The binder covered a surface of 2'-5' RNA ligase made up of several β-strands and the loops around them, an area rich in aromatic residues, prolines and histidines.

Target sequence: MTFGVAIAVPEPFGERLRARRASFGDPAAAQIPSHITLLPPDQVTEDGLDDLAARLEHVAARTAPFEVTLQGTGTFRPVSPVVFVAVSRGIAEAGVLAADLRAALDAPEPLFPFHPHVTVAHHLDDAALDHAYATLEDFGCDFDVTEVALYLHREGEGWSTHRTFALEGPRPG

Starting 82-residue minibinder: MKKKRRRYMNIIIYRKDGSAIFSFKASEEVKNMTLKEILLAFDSQYDFDFSDEDVEDLLDRLDENEDEYVIVIEEDEDEEDD

Here is the predicted structure of the unmutated complex.
Amino acid sequence: MTFGVAIAVPEPFGERLRARRASFGDPAAAQIPSHITLLPPDQVTEDGLDDLAARLEHVAARTAPFEVTLQGTGTFRPVSPVVFVAVSRGIAEAGVLAADLRAALDAPEPLFPFHPHVTVAHHLDDAALDHAYATLEDFGCDFDVTEVALYLHREGEGWSTHRTFALEGPRPG
Amino acid sequence: MKKKRRRYMNIIIYRKDGSAIFSFKASEEVKNMTLKEILLAFDSQYDFDFSDEDVEDLLDRLDENEDEYVIVIEEDEDEEDD
Repeated sequence: MTFGVAIAVPEPFGERLRARRASFGDPAAAQIPSHITLLPPDQVTEDGLDDLAARLEHVAARTAPFEVTLQGTGTFRPVSPVVFVAVSRGIAEAGVLAADLRAALDAPEPLFPFHPHVTVAHHLDDAALDHAYATLEDFGCDFDVTEVALYLHREGEGWSTHRTFALEGPRPG
Repeated sequence: MKKKRRRYMNIIIYRKDGSAIFSFKASEEVKNMTLKEILLAFDSQYDFDFSDEDVEDLLDRLDENEDEYVIVIEEDEDEEDD
């Protein structure tokens, strides 16, 4: 089965962004909540799942909560047919968390720079992606990141939250 | 003296008139990968709902518009020489 590790966008913002994603015609809005990816999809066996969860928990337990700001839209077109809302504050903190999670899993170094974001339209034509880009261009919110989520994808079921792990590390200063 | 060290590759999409449309940095490991592998990794790294179909659709569009676009993978030596 496939797993991913992400920050779930908390309410009310998670639902607002998911509803927008659905309104653009993106069927993934029904299959996965709004999130900021920390670790890309990778494989895990049922027997390996408890060890995976324990490693994520250890990282979370030593990581301090931090603030994130979501602000404005971007796209990876033409390379990827996606529109997203960008993380404008909390990038460094999210990057350290992603690196610590990667190290705990002995995962390979990423091929591309860390670029945290919330996908709001994917697998749509350019007109729909342009509409998504313009609609959320002025979107903005702030929230505390207090947990990390482990997501699983099982064939025929889509993505679901398997577990969450609280960030319980000491706050700076 | 870091002139011979290269840490990144640039992936650049050009129009045939020579104007660059989009570029992004990648690990030196991309030297050993096909374009399809690079695009699959890019899509997978940034989104959970990644799909092989999306990459195949992109490759098909680039082929259908080959008189408009060129994709180049080159060494990023300029960052080392600042």

All structures and the effects of all substitutions were inferred from computational predictions, and none was measured.

## Variant 1: F48H+D49N

In a binder loop, Phe48 lay across a broad target patch including Ile32, His35, Tyr151 and Trp159, while Asp49 formed a salt bridge with target Arg21. F48H+D49N was predicted to leave the binder holding the target about as tightly as the starting design, which remained the reference. His48 reached only target Pro41, and Asn49 grazed target His122. The contacts did not explain why such losses cost so little.

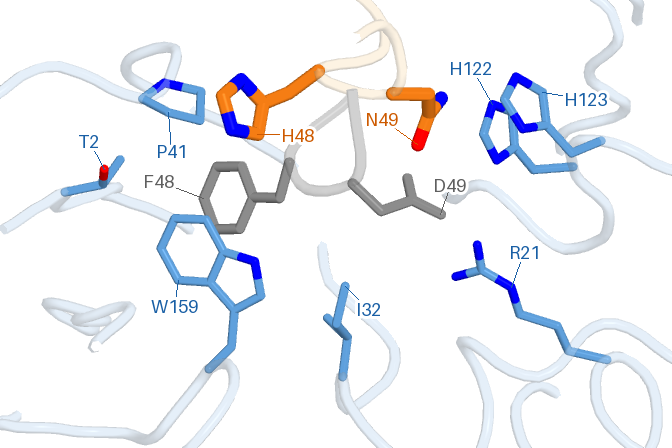
F48H+D49N near target Arg21, Ile32, Pro41, His122 and Trp159, with old side chains gray, new ones orange and target residues blue. The close-ups each come from a single predicted structure, whose polar contacts are dashed; the text counts only contacts that most of the models share.

## Variant 2: D47R+L58Y

Binder loop residue Asp47 hydrogen-bonded to target Thr119, and Leu58 in helix 3 rested on target Pro78 and Val79. With D47R+L58Y, the modelled complex seemed about as tightly bound, and the reference was kept. Arg47 lay against target His122, while Tyr58 bonded to the backbone of target Pro78 and touched Ser80, Pro81 and His123. Gains and losses may have balanced.

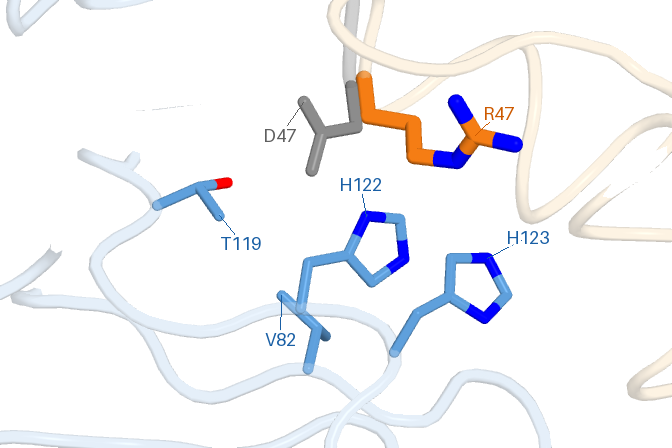
D47R with target Val82, Thr119, His122 and His123.

## Variant 3: F22L+D49G

Phe22 in binder strand 2 touched target Phe76, Pro78 and Val79, and binder Asp49 engaged target Arg21, His122 and His123. Predicted binding after F22L+D49G was on par with the reference, which stayed. Leu22 kept only target Val79, and Gly49 brushed target Trp159. The salt bridge again looked dispensable, perhaps because removing Asp49 also relieved repulsion from target Asp26.

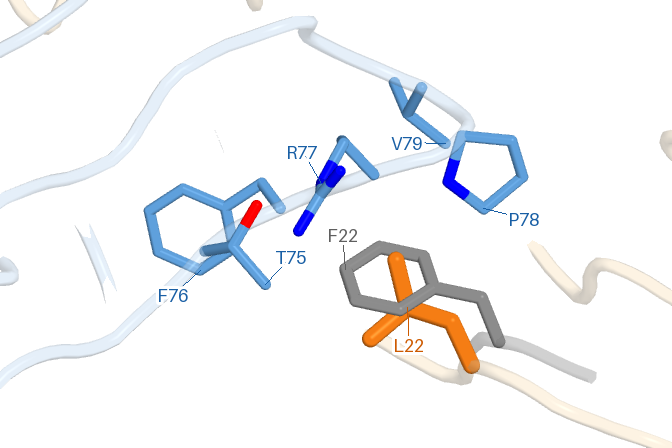
F22L beside the target stretch from Thr75 to Val79.

## Variant 4: F50L+L58V

Binder loop residue Phe50 had no consistent target contact, whereas Leu58 sat on target Pro78 and Val79. Carrying F50L+L58V, the design was predicted to be a stronger binder and became the reference. Leu50 reached target Pro81, and Val58 retained target Val79. Binder Ile21 and Leu39 also met target Pro78 and Val79, respectively. Smaller hydrophobic side chains may have let this target loop settle differently, although neither substitution could be credited alone.

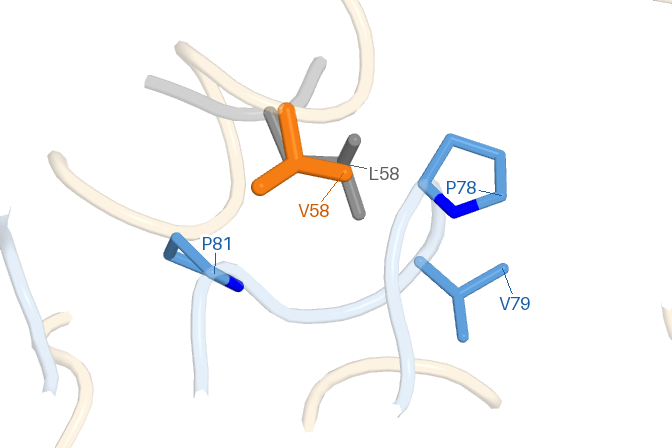
L58V with target Pro78, Val79 and Pro81.

## Variant 5: I13V

Ile13 in binder strand 1 only skimmed target Pro78 and Val79. I13V was predicted to leave the binder gripping the target more tightly, and it was carried forward. Val13 took over from binder Ile21 against target Pro78, and binder Val58 gained target Pro81. Trimming a methyl group while keeping a β-branched residue suited to a strand probably allowed a closer fit around the proline ring.

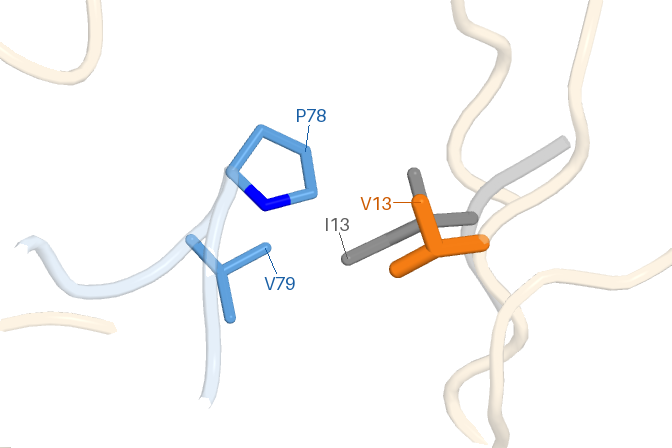
I13V with target Pro78 and Val79.

## Variant 6: F22L

Binder Phe22 now contacted target Phe76 and Val79. With F22L alone, the computed complex seemed about as tightly bound, so the reference stood. Leu22 held target Phe76 but lost Val79. As in variant 3, an aliphatic side chain appeared able to stand in for the phenyl ring on this nonpolar patch.

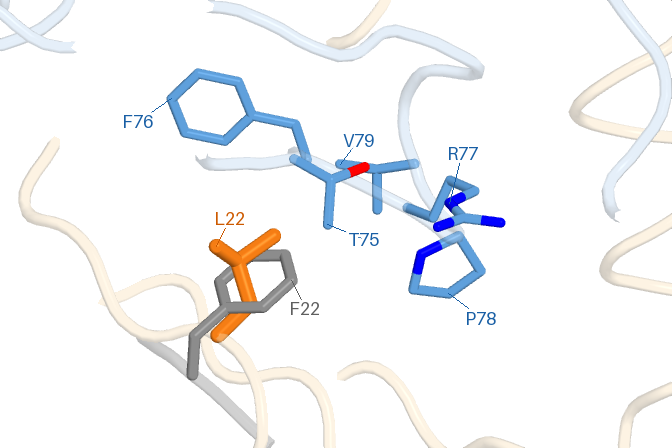
F22L with target Phe76, Val79 and their neighbours.

## Variant 7: Y8F+L62I

Tyr8 in binder strand 1 made no lasting target contact, and Leu62 in helix 3 leaned on target Pro78. Predicted binding after Y8F+L62I was worse than that of the reference, and the pair was dropped. Phe8 gained target Phe112 and Pro113, but Ile62 came away from the target. Binder Val13, Leu39 and Val58 also lost target Pro78, Val79 and Pro81, respectively. A poorer fit along that loop may have outweighed the gains.

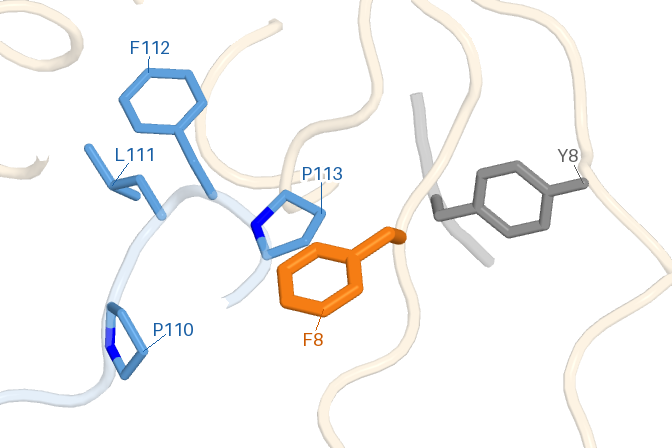
Y8F with target Pro110, Leu111, Phe112 and Pro113.

## Variant 8: K25E

Lys25 in binder strand 2 lightly touched target Leu111, Phe112 and Pro113. Carrying K25E, the design was expected to bind much like the reference, which was retained. Glu25 rested on target Pro113. With no charged partner among these contacts, the sign of the charge apparently mattered little.

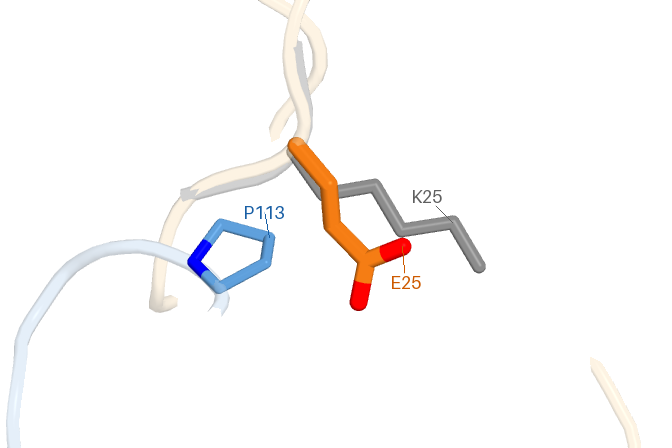
K25E with target Pro113.

## Variant 9: Q45W+D49Y

Gln45 in binder helix 2 lay against target Pro110 and Phe112 and hydrogen-bonded to the target backbone at Leu111 and Phe112. Binder Asp49 by now only grazed target His122. Q45W+D49Y was predicted to leave the binder attached less tightly and was not kept. The pose shifted, with Trp45 on target Pro40 and Phe114 and Tyr49 just reaching target Trp159. Binder Tyr46 lost its bond to target Pro113. Since other replacements at position 49 had been tolerated, the bulky tryptophan was the likelier cause, though it was not tested alone.

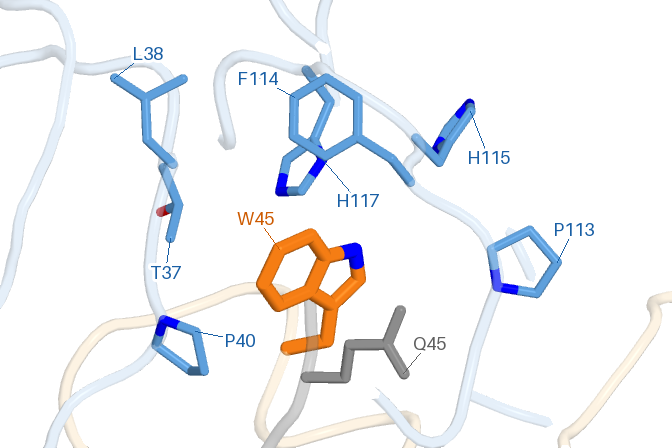
Q45W with target Pro40, Pro113, Phe114 and His117.

## Variant 10: V58I

Val58 in binder helix 3 touched target Val79 and Pro81. With V58I, the modelled complex seemed more loosely bound, so valine stayed. Ile58 had the same partners, leaving the result unexplained by contacts. Size alone was a doubtful reason, because tyrosine had been tolerated here in variant 2.

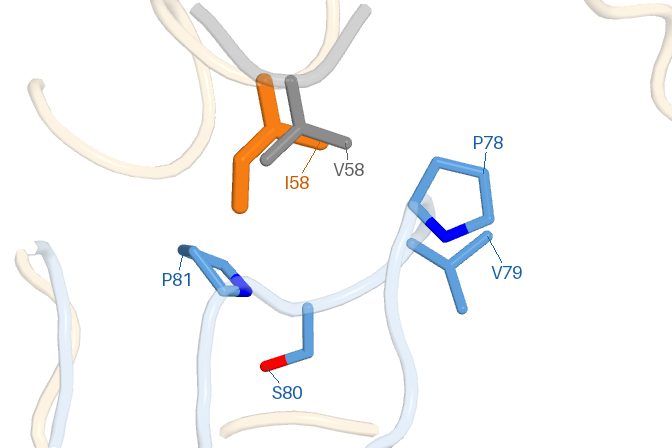
V58I with target Pro78, Val79, Ser80 and Pro81.

## Variant 11: F22Y+Y46F

Binder Phe22 sat on target Phe76 and Val79. Tyr46 in helix 2 contacted target Phe112, Pro113, His115 and His117, and its hydroxyl bonded to the Pro113 backbone. Predicted binding after F22Y+Y46F was better than that of the reference, and both substitutions were adopted.

The pose shifted. Tyr22 kept the old partners, reached target Arg77 and hydrogen-bonded to the backbone of target Phe76. Phe46 settled among target Phe76, Ser80, Val82, His117 and His122, with its backbone bonded to target Thr119. Binder Gln45 gave up its bonds to target Leu111 and Phe112. Losing a hydroxyl may have freed ring 46 to enter a partly nonpolar pocket, while gaining one may have anchored ring 22. This variant could not separate those effects.

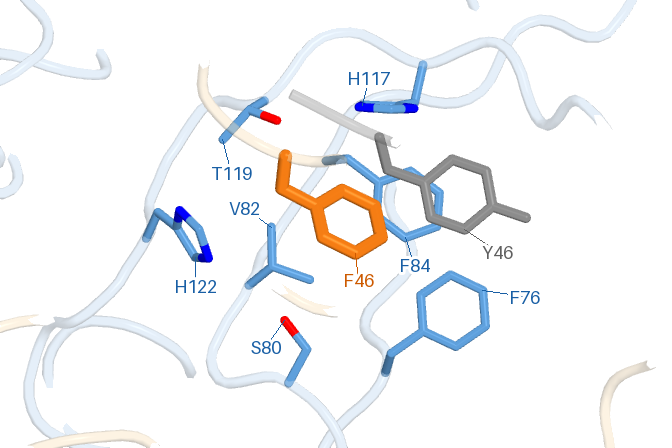
Y46F with target Phe76, Ser80, Val82, His117, Thr119 and His122, the old binder overlaid on the new pose.

## Variant 12: K25E+R61E

Binder Lys25 rested on target Pro113. Arg61 in helix 3 lay along target Pro81, bonded to the backbone of target Leu124 and formed a salt bridge with target Asp126. Carrying K25E+R61E, the design was predicted to be a far weaker binder than the reference and was discarded. Glu25 kept its contact, but Glu61 had no stable partner, and binder Asp57 lost target His123. K25E had been neutral in the earlier pose, which pointed to R61E. Glutamate would be expected to repel the aspartate that arginine attracted.

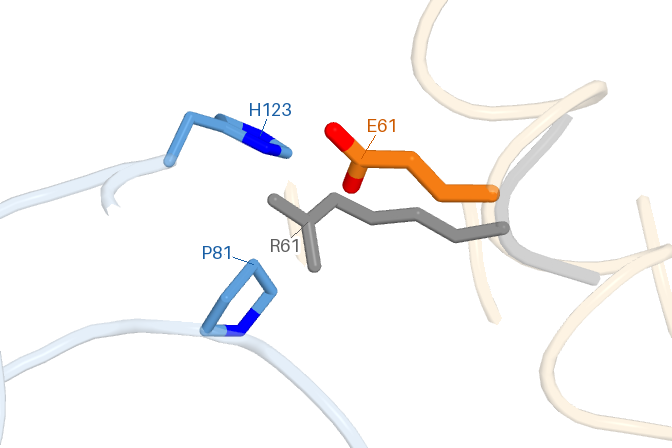
R61E with target Pro81 and His123, the old binder overlaid on the new pose.

## Variant 13: R61E+E75F

Binder Arg61 engaged target Pro81, Leu124 and Asp126, while Glu75 in strand 3 had no regular target partner. R61E+E75F was predicted to leave the binder holding on far less tightly, and the reference was unchanged. Neither new residue made a persistent contact, and binder Phe46 and Asp47 no longer lay against target His122. A large drop with a different accompanying substitution strengthened the case that Arg61 mattered.

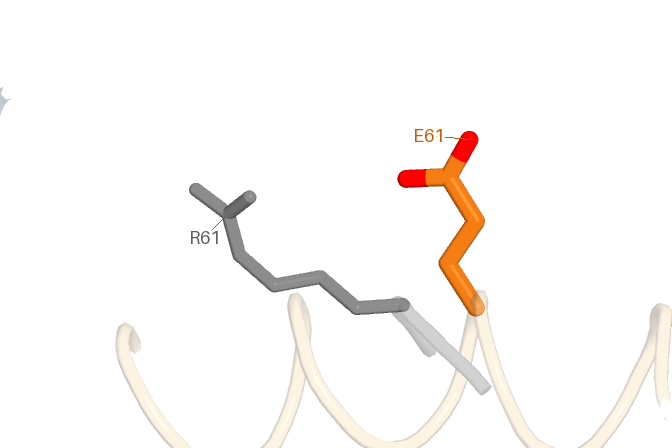
R61E with the old binder overlaid on the new pose and no target residue within drawing range.

## Variant 14: S44K

Ser44 in binder helix 2 had no sustained contact with the target. With S44K, the computed complex seemed much more loosely bound, and serine was kept. Lys44 only brushed target Pro40 and Pro41. Binder Tyr22, Ala41 and Asp43 lost packing against target Val79, Phe112 and Ser80, respectively, while Gln45 regained its earlier bonds to the target backbone. The long, charged side chain may have unseated the helix, although its own contacts did not explain so large a loss.

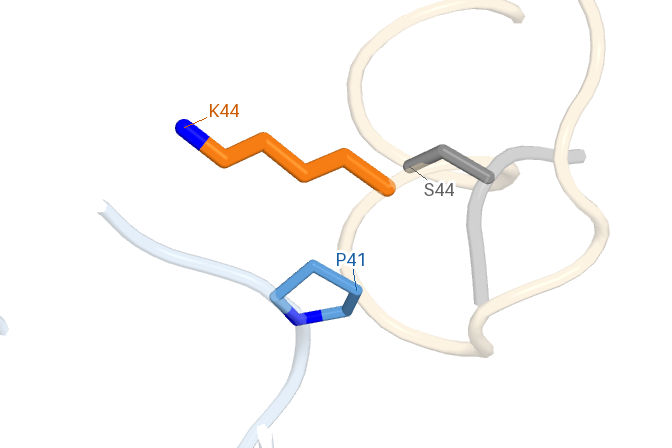
S44K with target Pro41.

## Variant 15: F42M+D54Q

Phe42 in binder helix 2 spanned target Phe76, Val79, Ser80 and Phe112, and Asp54 in helix 3 touched target His123. Predicted binding after F42M+D54Q was worse than that of the reference, so neither was kept. Met42 lost only target Ser80, and Gln54 still met target His123. Flexible methionine may have fitted between the target's aromatic rings less well, or the lost negative charge may have mattered. The contacts did not settle which.

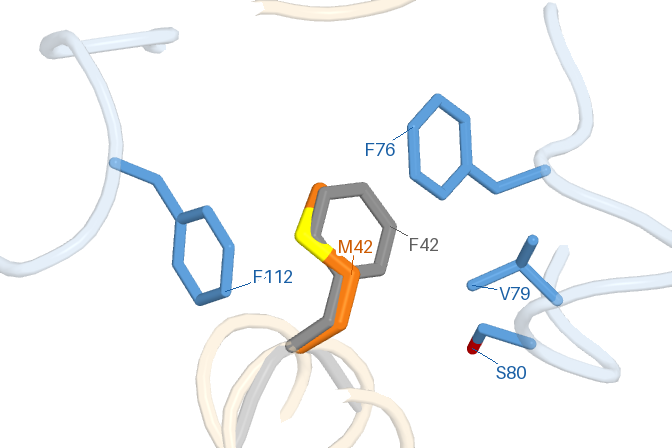
F42M with target Phe76, Val79, Ser80 and Phe112.

## Variant 16: K25E+F46Y

Binder Lys25 touched target Pro113, and Phe46 occupied the pocket around target Phe76, Val82 and His122. Carrying K25E+F46Y, the design was predicted to be a weaker binder than the reference and was set aside. Glu25 stayed on target Pro113. Tyr46 returned to its former site and its bond to the Pro113 backbone, and binder Phe48 lost target Gly4 and Ile32. Given the earlier neutrality of K25E, this suggested that seating Phe46 in the pocket was worth more than the recovered hydrogen bonds.

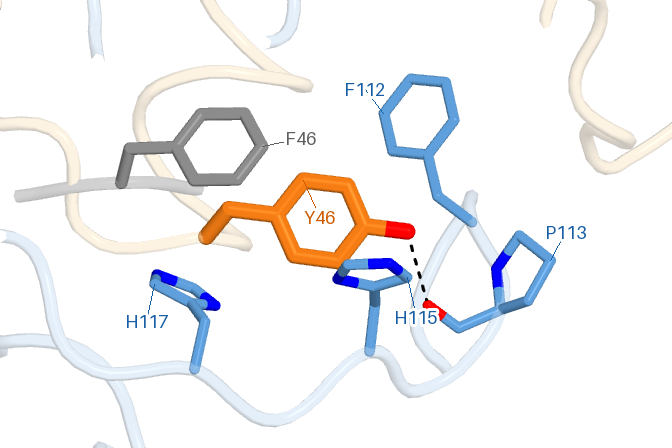
F46Y with target Phe112, Pro113, His115 and His117, the old binder overlaid on the new pose.

## The final design and what the predictions favored

Variant 11 was the best overall. It carried I13V+F22Y+Y46F+F50L+L58V and was predicted to bind far better than the starting design, with a confidently modelled interface.

Final sequence: MKKKRRRYMNIIVYRKDGSAIYSFKASEEVKNMTLKEILLAFDSQFDFDLSDEDVEDVLDRLDENEDEYVIVIEEDEDEEDD

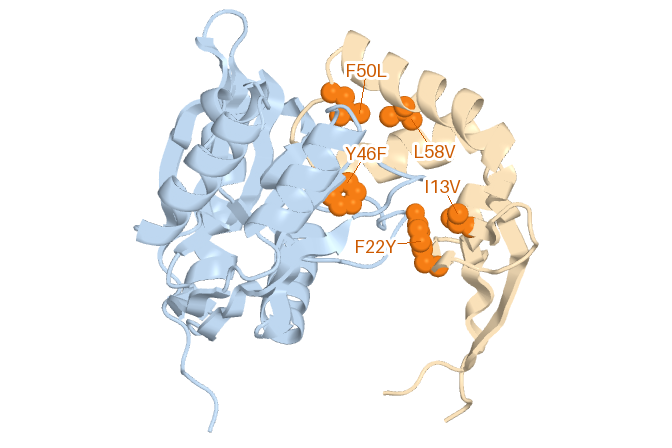
The whole final complex, with the target pale blue, the binder pale orange and side chains that differ from the start as orange spheres.

The predictions favored an aromatic centre on the binder, with Phe42 bridging target Phe76 and Phe112, and phenylalanine rather than tyrosine at position 46, beside target Val82. Along the target loop from Phe76 to Pro81, they favored a compact Val13. Tyr22 added a bond to that loop's backbone, though its own benefit was never isolated. Binder Leu50 and Val58 helped as a pair, yet neither was a regular contact in the final pose. The best-supported polar anchor was binder Arg61, whose long, positive side chain reached target Leu124 and Asp126.

In the earlier pose, binder positions 22, 25 and 47 to 49 tolerated substitution, even where many contacts disappeared. The predictions argued most strongly against glutamate at binder position 61 and lysine at 44, and also against isoleucine at 58. Y8F+L62I, Q45W+D49Y and F42M+D54Q were disfavored as pairs. Overall, they favored a binder with phenyl rings seated between the target's loops, compact hydrophobic side chains near its prolines, and a positive charge facing its Asp126.